Biochemist: The target is a C-type lectin domain-containing protein from Ostreidae.

Target sequence: MNHRQVVLVLLFISWICASTCQPQASSGPCGSWISLSESCFLFSDFTASWGEALAICRAFDANLIAIESSDKNFLLEGYLQNKHPHDSDKSGADYWTGGNDIEKEGSFNWIGSHHPFAFTNWMTGQPDVSEQDCVEIRGISNFKWHDENCNHQHLFICEKPLGGSPEIIG

Starting minibinder: DEAARAQRERLRELASRAIEQSRAEDPNFVPPTDAEIERVVDFVMEYFGDPPDAEFAFLATLTVQMRQIQRQQ

In silico complex, binder last:
């Protein structure tokens, strides 16, 4: 069997698995939410301000995403690259996260947990010294992070842990 | 199925009430179209899989969408 025949057989096997294998079922621990790593994710298909996006996530018993590790960031970027495969698809593919320095200027943390940023994926030159900063994933920067005016309208990502409620900050 | 259709109808009824209240509070209110309402129903029904309070998530989402419609005027 030559190299081309091997590639075609492997593609056929992958197609059969995609057609007959059960991907993670919609009734799994994430239900219809997207399962990545140890969390379940909702990706909005409409825009909102940061505060509005947080309110929607909370109404779904979730929080805006917290990207606290390079492993989580890698999986998220892979998902977003697949969802937006061409440069023209990345325009407007900007997603709010839970990252912000609203409580203390210059001190970025993740909403919900209040964990300060340790891992970061800032676009070069970011963040700037500016008030009212909320953190977005920016599609045109290949999903690097940018601080942004919290009143701007962007897509957003909600997150809840597998089988649990969001962390409560009391 | 029958339960899903009943839930969609209840969400549409909630939309009608929220729109009526918004019109009463703001004479310049521009209501969402039926297509825009259906988009929110579909979004909530897609992501509200197990028995959480879909009505609260729907009202929160619809309210944000209605505010976005007003901003675009």
């Amino acid at each position: 069997m030559n190299h081309r025949q091997v590639v075609l057989v492997l593609l056929f096997i992958s197609w059969i698995c995609a057609s007959t294998c059960q991907p993670q079922a919609s009734s799994g621990p994430c239900g219809s939410w997207i399962s990545l790593s140890e969390s379940c994710f909702l990706f909005s298909d409409f825009t909102a301000s940061w505060g509005e996006a947080l309110a929607i996530c909370r109404a779904f018993d979730a929080n805006l995403i917290a990207i606290e590790s390079s492993d989580k960031n890698f999986l998220l970027e892979g998902y977003l690259q697949n969802k937006h495969p061409h440069d023209s698809d990345k325009s407007g593919a900007d997603y709010w996260t839970g990252g912000n320095d609203i409580e203390k200027e210059g001190s970025f943390n993740w909403i919900g947990s209040h964990h300060p940023f340790a891992f970061t994926n800032w676009m070069t030159g970011q963040p700037d010294v500016s008030e009212q900063d909320c953190v977005e994933i920016r599609g045109i920067s290949n999903f690097k992070w940018h601080d942004e005016n919290c009143n701007h309208q962007h897509l957003f990502i909600c997150e809840k842990p597998l089988g649990g409620s969001p962390e409560i900050i009391g | 199925d029958e339960a899903a259709r009943a839930q969609r109808e209840r969400l549409r009824e909630l939309a009608s009430r929220a729109i009526e209240q918004s019109r009463a509070e703001d004479p310049n209110f521009v209501p969402p179209t039926d297509a825009e309402i259906e988009r929110v129903v579909d979004f909530v029904m897609e992501y509200f899989g197990d028995p959480p309070d879909a009505e609260f998530a729907f009202l929160a989402t619809l309210t944000v969408q209605m505010r976005q419609i007003q901003r675009q005027q």

Structural biologist: All structures and effects on binding described here are computed predictions, not laboratory measurements.

Biochemist: What does F43->Y do in the binder's second helix?

Structural biologist: It gives a large predicted loss. The binder's F43 rests against target residues L42, S44, F46 and F60, whereas the tyrosine mutant cannot be placed reliably on the target. Tyrosine adds only a hydroxyl, so this mostly hydrophobic patch may lack the room or a hydrogen-bond partner for it. The starting design remains our reference, the best so far.

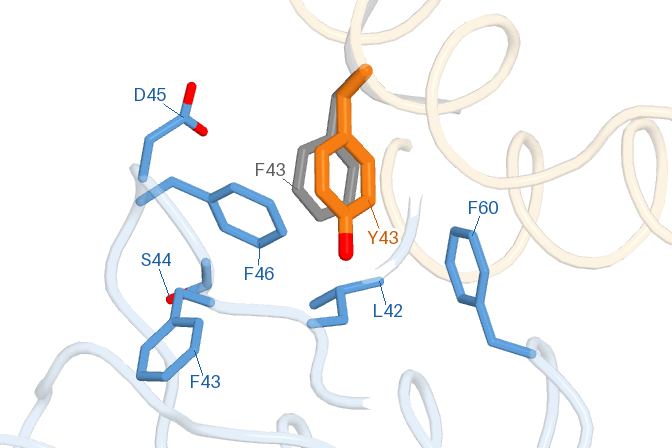
F43->Y overlaid on the reference pose, with the old side chain gray, the new one orange, and target L42, F43, S44, D45, F46 and F60 blue. Dashes in these pictures mark polar contacts in a single prediction; only those that persist from model to model count as bonds in the text.

Biochemist: How about F56->R, in the binder's third helix?

Structural biologist: That is a predicted gain. Phenylalanine simply lies against target A59. Arginine keeps that contact, hydrogen-bonds to the backbone of A59 and forms a salt bridge with target D61. These polar interactions seem to outweigh the contact that binder A57 loses with target A59. This mutant becomes the reference.

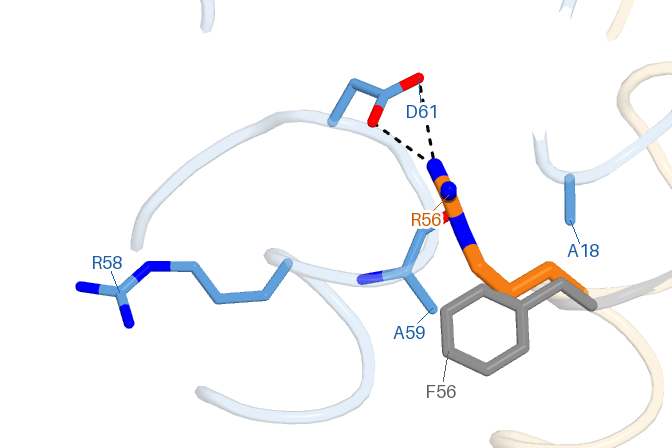
F56->R with the old binder overlaid on the new pose, beside target A18, R58, A59 and D61.

Biochemist: With R56 in place, what comes of A57->F next door?

Structural biologist: A large loss is predicted. The binder's alanine sits against target F60, and with phenylalanine there is no dependable model of the complex. A methyl group lets a helix approach its partner closely, and a ring probably needs more space than is available.

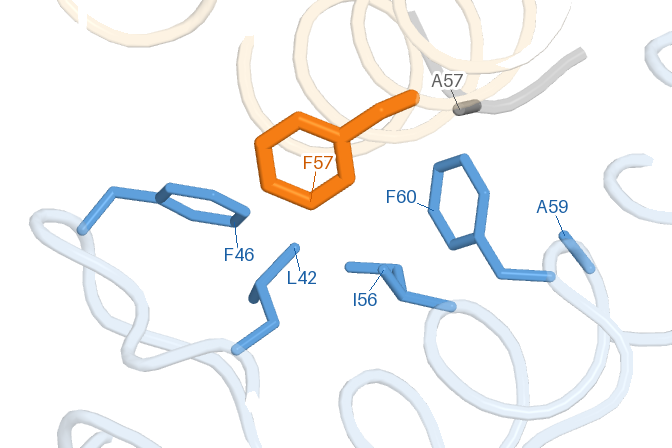
A57->F with target L42, F46, I56, A59 and F60.

Biochemist: And D53->E, earlier in the same helix?

Structural biologist: It brings a predicted gain. Binder D53 has no consistent contact with the target, while the longer glutamate comes near target D61. Both are negatively charged and would ordinarily repel, so the contacts do not explain the improvement. The reference now carries E53 and R56.

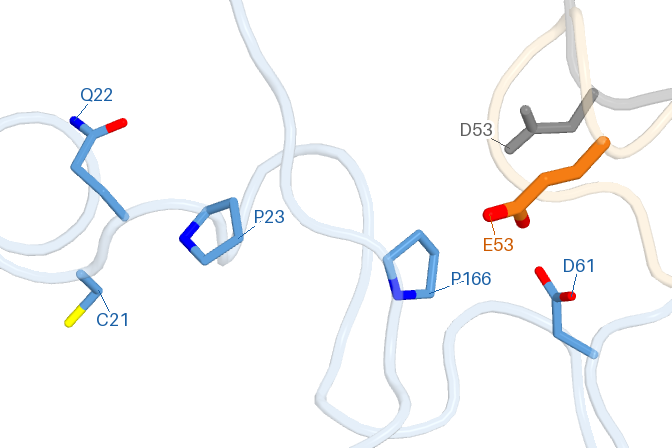
D53->E with target C21, Q22, P23, D61 and P166.

Biochemist: Further along the third helix, how does V64->I fare?

Structural biologist: The result is a large predicted loss. Binder V64 nestles against E52 and I56 on a target helix, and the isoleucine mutant has no trustworthy placement. Both side chains are hydrophobic and branch at the beta carbon, which suggests a fit too snug for even one more carbon.

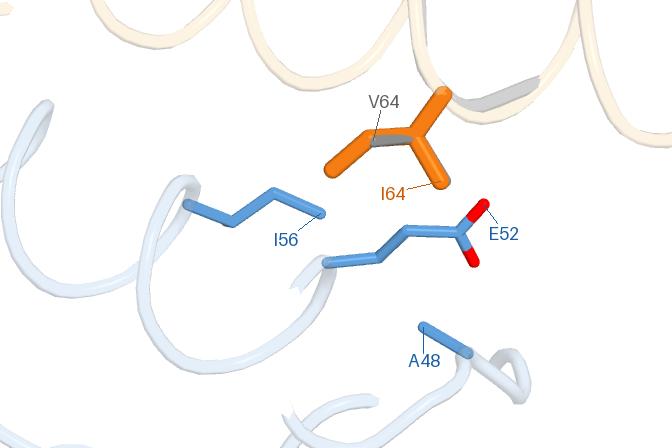
V64->I overlaid on the reference pose, with target A48, E52 and I56.

Biochemist: What about V44->L in the binder's second helix?

Structural biologist: This too is a large predicted loss. V44 only grazes target F60, yet leucine leaves the binding arrangement uncertain. So faint a contact hardly explains the result. Leucine's different shape might disturb how the binder's own helices fit together, but that is conjecture.

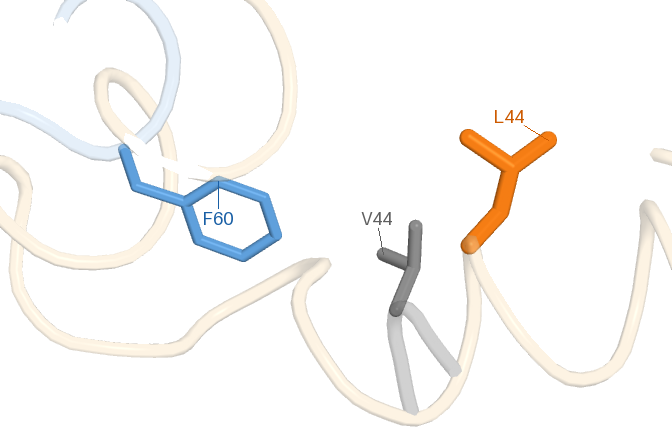
V44->L overlaid on the reference pose, next to target F60.

Biochemist: Returning to binder position 56, what does R56->M do?

Structural biologist: It causes a large predicted loss. Methionine just brushes target A59, giving up arginine's hydrogen bond to that residue's backbone and its salt bridge with target D61. Since methionine is also long and flexible, the charged tip appears to be what matters.

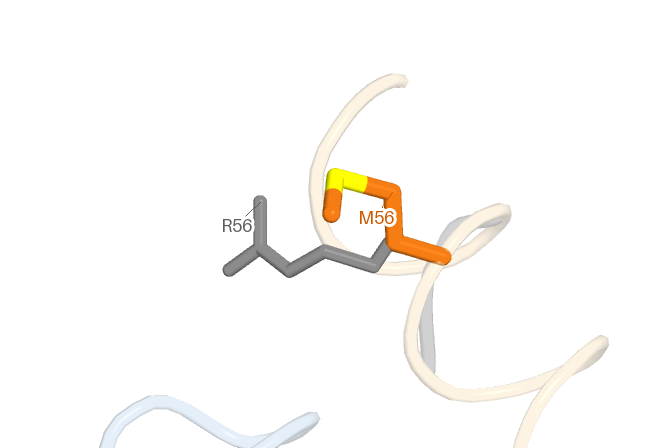
R56->M with the old binder overlaid on the new pose and no target residue near enough to draw.

Biochemist: And R56->W at the same position?

Structural biologist: Again the prediction is a large loss. Tryptophan lies against target A59, as the original phenylalanine does, but reproduces neither the hydrogen bond nor the salt bridge. Covering A59 is apparently no substitute for those polar interactions.

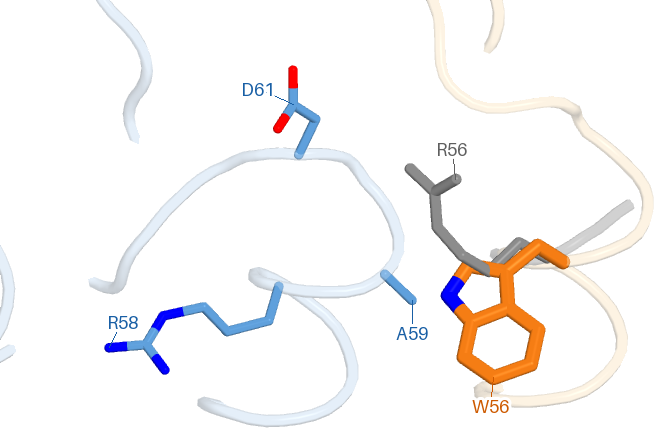
R56->W with target R58, A59 and D61.

Biochemist: What happens with Y47->R, at the end of the binder's second helix?

Structural biologist: There is a predicted loss. In the reference, Y47 leans on target W33 and L42, makes a backbone hydrogen bond to W33, and also hydrogen-bonds to the backbone of the target's F43. Arginine preserves the bond to W33 and the L42 contact, but loses the packing against W33 and the bond to target F43. A flat ring tipped with a hydroxyl seems better suited to doing both jobs.

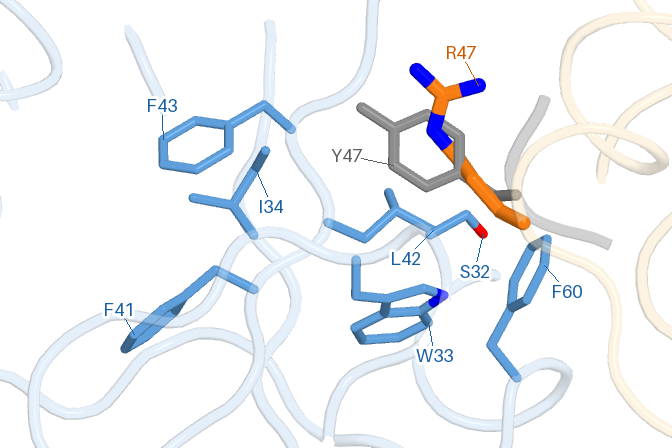
Y47->R with target S32, W33, I34, F41, L42, F43 and F60.

Biochemist: How does Q68->Y turn out, late in the binder's third helix?

Structural biologist: It comes out as a large predicted loss. Q68 hydrogen-bonds to target Q153 and to the backbone of target T47, while the mutant finds no convincing position. Glutamine's slim amide can both donate and accept hydrogen bonds, and a bulky, rigid ring probably cannot match its geometry beside these loops.

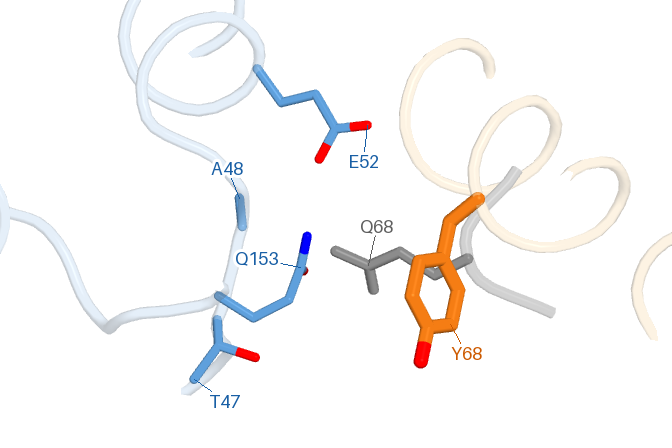
Q68->Y with target T47, A48, E52 and Q153.

Biochemist: Back at binder position 57, what about A57->V?

Structural biologist: Valine produces a large predicted loss. Like alanine in the current reference, it touches target A59 and F60, but the binder shifts and its Y47 loses the backbone hydrogen bond to target W33. The extra bulk may be levering the binder out of place. An edit can keep its local contacts and still disrupt another part of the interface.

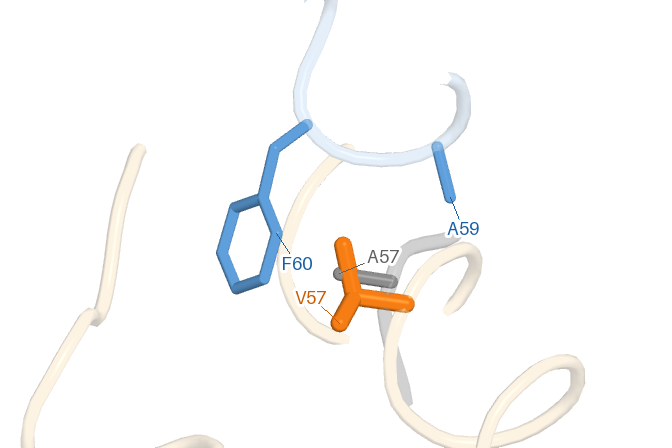
A57->V beside target A59 and F60.

Biochemist: What is the effect of V64->R in the binder?

Structural biologist: The effect is a large predicted loss. Valine's fit against target E52 and I56 gives way to a complex that cannot be modelled with confidence. Arginine could in principle pair with E52, but together with the isoleucine result, this points to a site that needs a compact side chain.

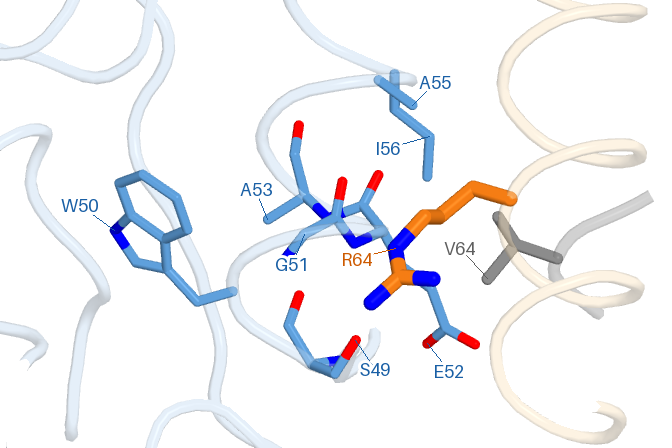
V64->R overlaid on the reference pose, with target residues including E52, A55 and I56.

Biochemist: And F43->M, in the binder's second helix?

Structural biologist: That mutant shows a large predicted loss. No reliable arrangement replaces the one in which phenylalanine meets target L42, S44, F46 and F60. Methionine keeps the hydrophobicity and tyrosine keeps the ring, yet neither suffices, so the patch seems to favor a flat, wholly nonpolar side chain.

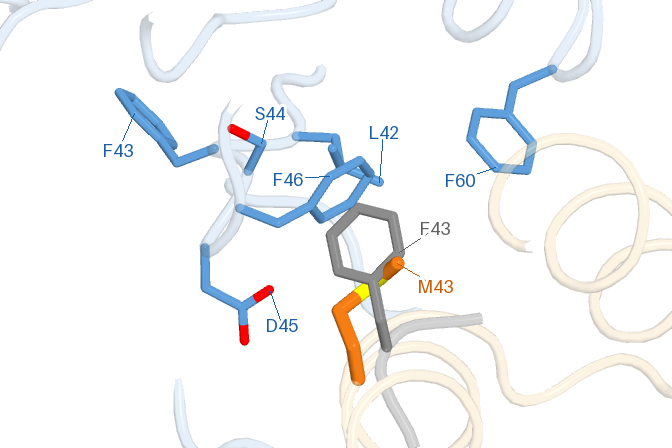
Binder F43->M with target L42, F43, S44, D45, F46 and F60.

Biochemist: What does Y47->L do on that same helix?

Structural biologist: It leads to a large predicted loss. Leucine retains only the contact with target L42. The binder moves, and the packing on target W33 disappears along with the hydrogen bonds to target W33 and F43. Arginine here keeps the backbone bond to W33 and costs less, which suggests that holding this end of the helix in position matters more than hydrophobicity alone.

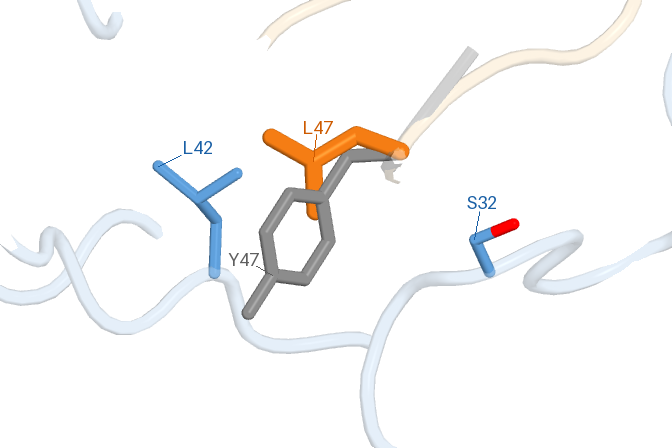
Y47->L with the old binder overlaid on the new pose, near target S32 and L42.

Biochemist: How does the binder respond to A57->L?

Structural biologist: With a large predicted loss. Alanine fits against target A59 and F60, but the leucine mutant has no credible docking position. Phenylalanine, valine and leucine differ in shape and all do badly, so their greater size is the likeliest shared cause.

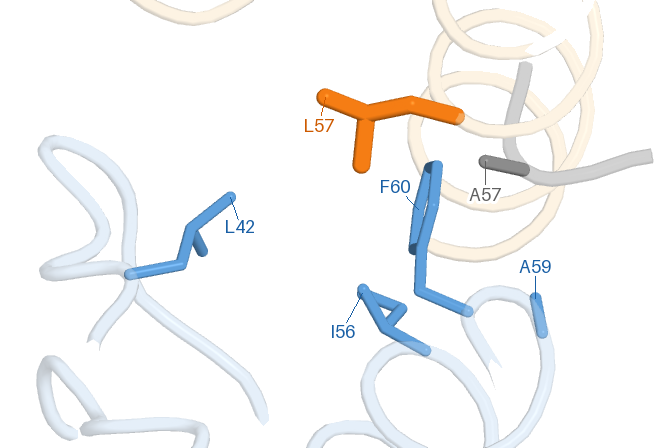
A57->L with target L42, I56, A59 and F60.

Biochemist: What about R71->A, near the binder's C terminus?

Structural biologist: A loss is predicted. R71 forms a salt bridge with target E52, whereas alanine makes no lasting contact. Binder Q68 also loses its hydrogen bond to target Q153, so the charge pair may help steady this end of the third helix.

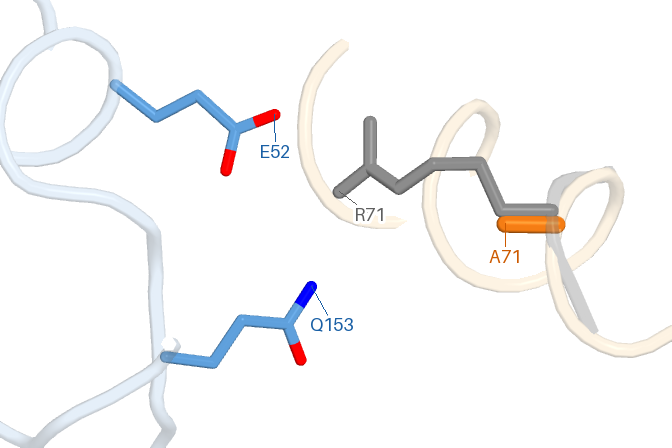
R71->A with target E52 and Q153.

Biochemist: What follows from R56->Y in the binder?

Structural biologist: A large predicted loss follows. Arginine engages target A59 and D61, while the tyrosine mutant's placement is unresolved. A hydroxyl can donate a hydrogen bond but cannot supply a positive charge. Arginine outperforms phenylalanine, methionine, tryptophan and tyrosine here, consistent with a preference for a cation near D61.

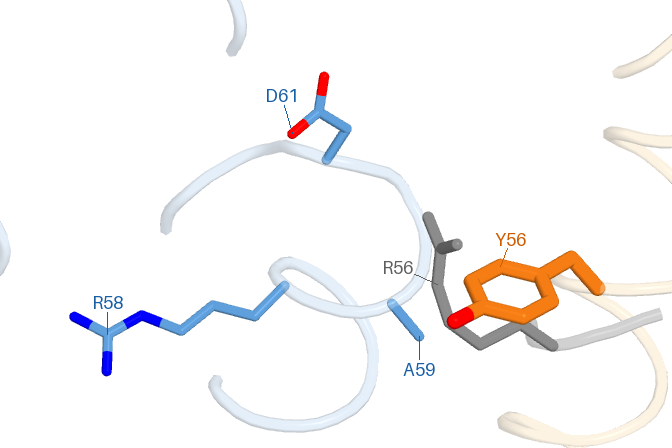
R56->Y with target R58, A59 and D61.

Biochemist: And F48->A, in the loop between the binder's second and third helices?

Structural biologist: This gives a large predicted gain. In the reference, F48 only skims target S32, and alanine makes just a glancing contact with target F60. The new packing appears elsewhere: binder F43 and T61 both reach target I56, and binder E53 meets target F60. Removing the bulky ring may let the helices settle more closely onto the target. A48 joins the reference.

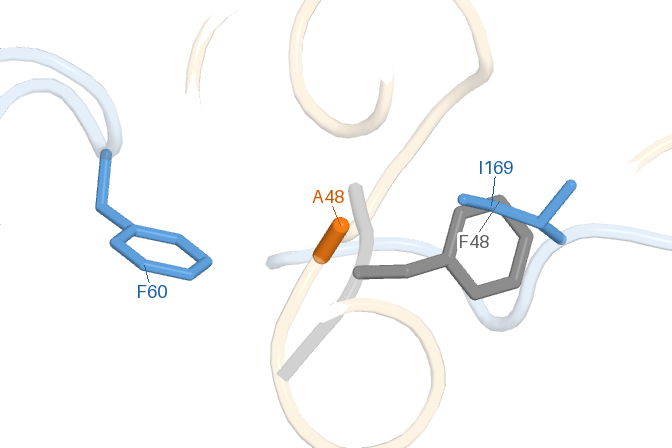
F48->A with the old binder overlaid on the new pose, showing target F60 and I169.

Biochemist: Which design ranks best overall?

Structural biologist: The mutant combining F48->A, D53->E and F56->R. It shows a large predicted gain over the start, and its interface is modelled with confidence.

Its sequence is: DEAARAQRERLRELASRAIEQSRAEDPNFVPPTDAEIERVVDFVMEYAGDPPEAERAFLATLTVQMRQIQRQQ

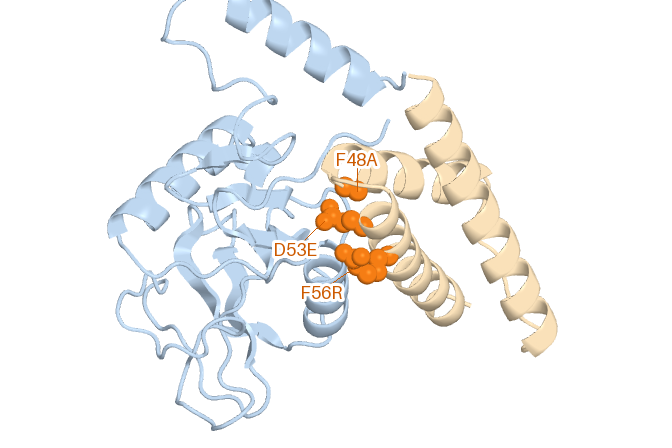
The whole final complex, with the target pale blue, the binder pale orange and the side chains that differ from the start as orange spheres.

Biochemist: So what does this target want from a binder?

Structural biologist: The predictions favor a closely fitted hydrophobic center over target L42, F46, I56 and F60. Phenylalanine at binder position 43 spans that patch, and tyrosine at 47 extends the packing to target W33. Backbone hydrogen bonds from binder E46 and Y47 to target S32 and W33 secure that edge. Along the third helix, compact side chains meet the target: alanine at 57, valine at 64 and threonine at 61, though no mutant tests the threonine.

Around this center, the predictions favor specific polar partners: arginine at 56 for target D61 and the A59 backbone, glutamine at 68 for the target's T47 backbone, and arginine at 71 for target E52. They also prefer alanine to phenylalanine at loop position 48 and, for less clear reasons, glutamate to aspartate at 53.

They argue against enlarging binder residues 57 or 64, removing the positive charge at 56 or 71, and giving up the ring at 47 or the amide at 68. Even edits that look conservative, such as F43->Y, V44->L and V64->I, carry large predicted losses, so shape appears to matter here as much as chemical class.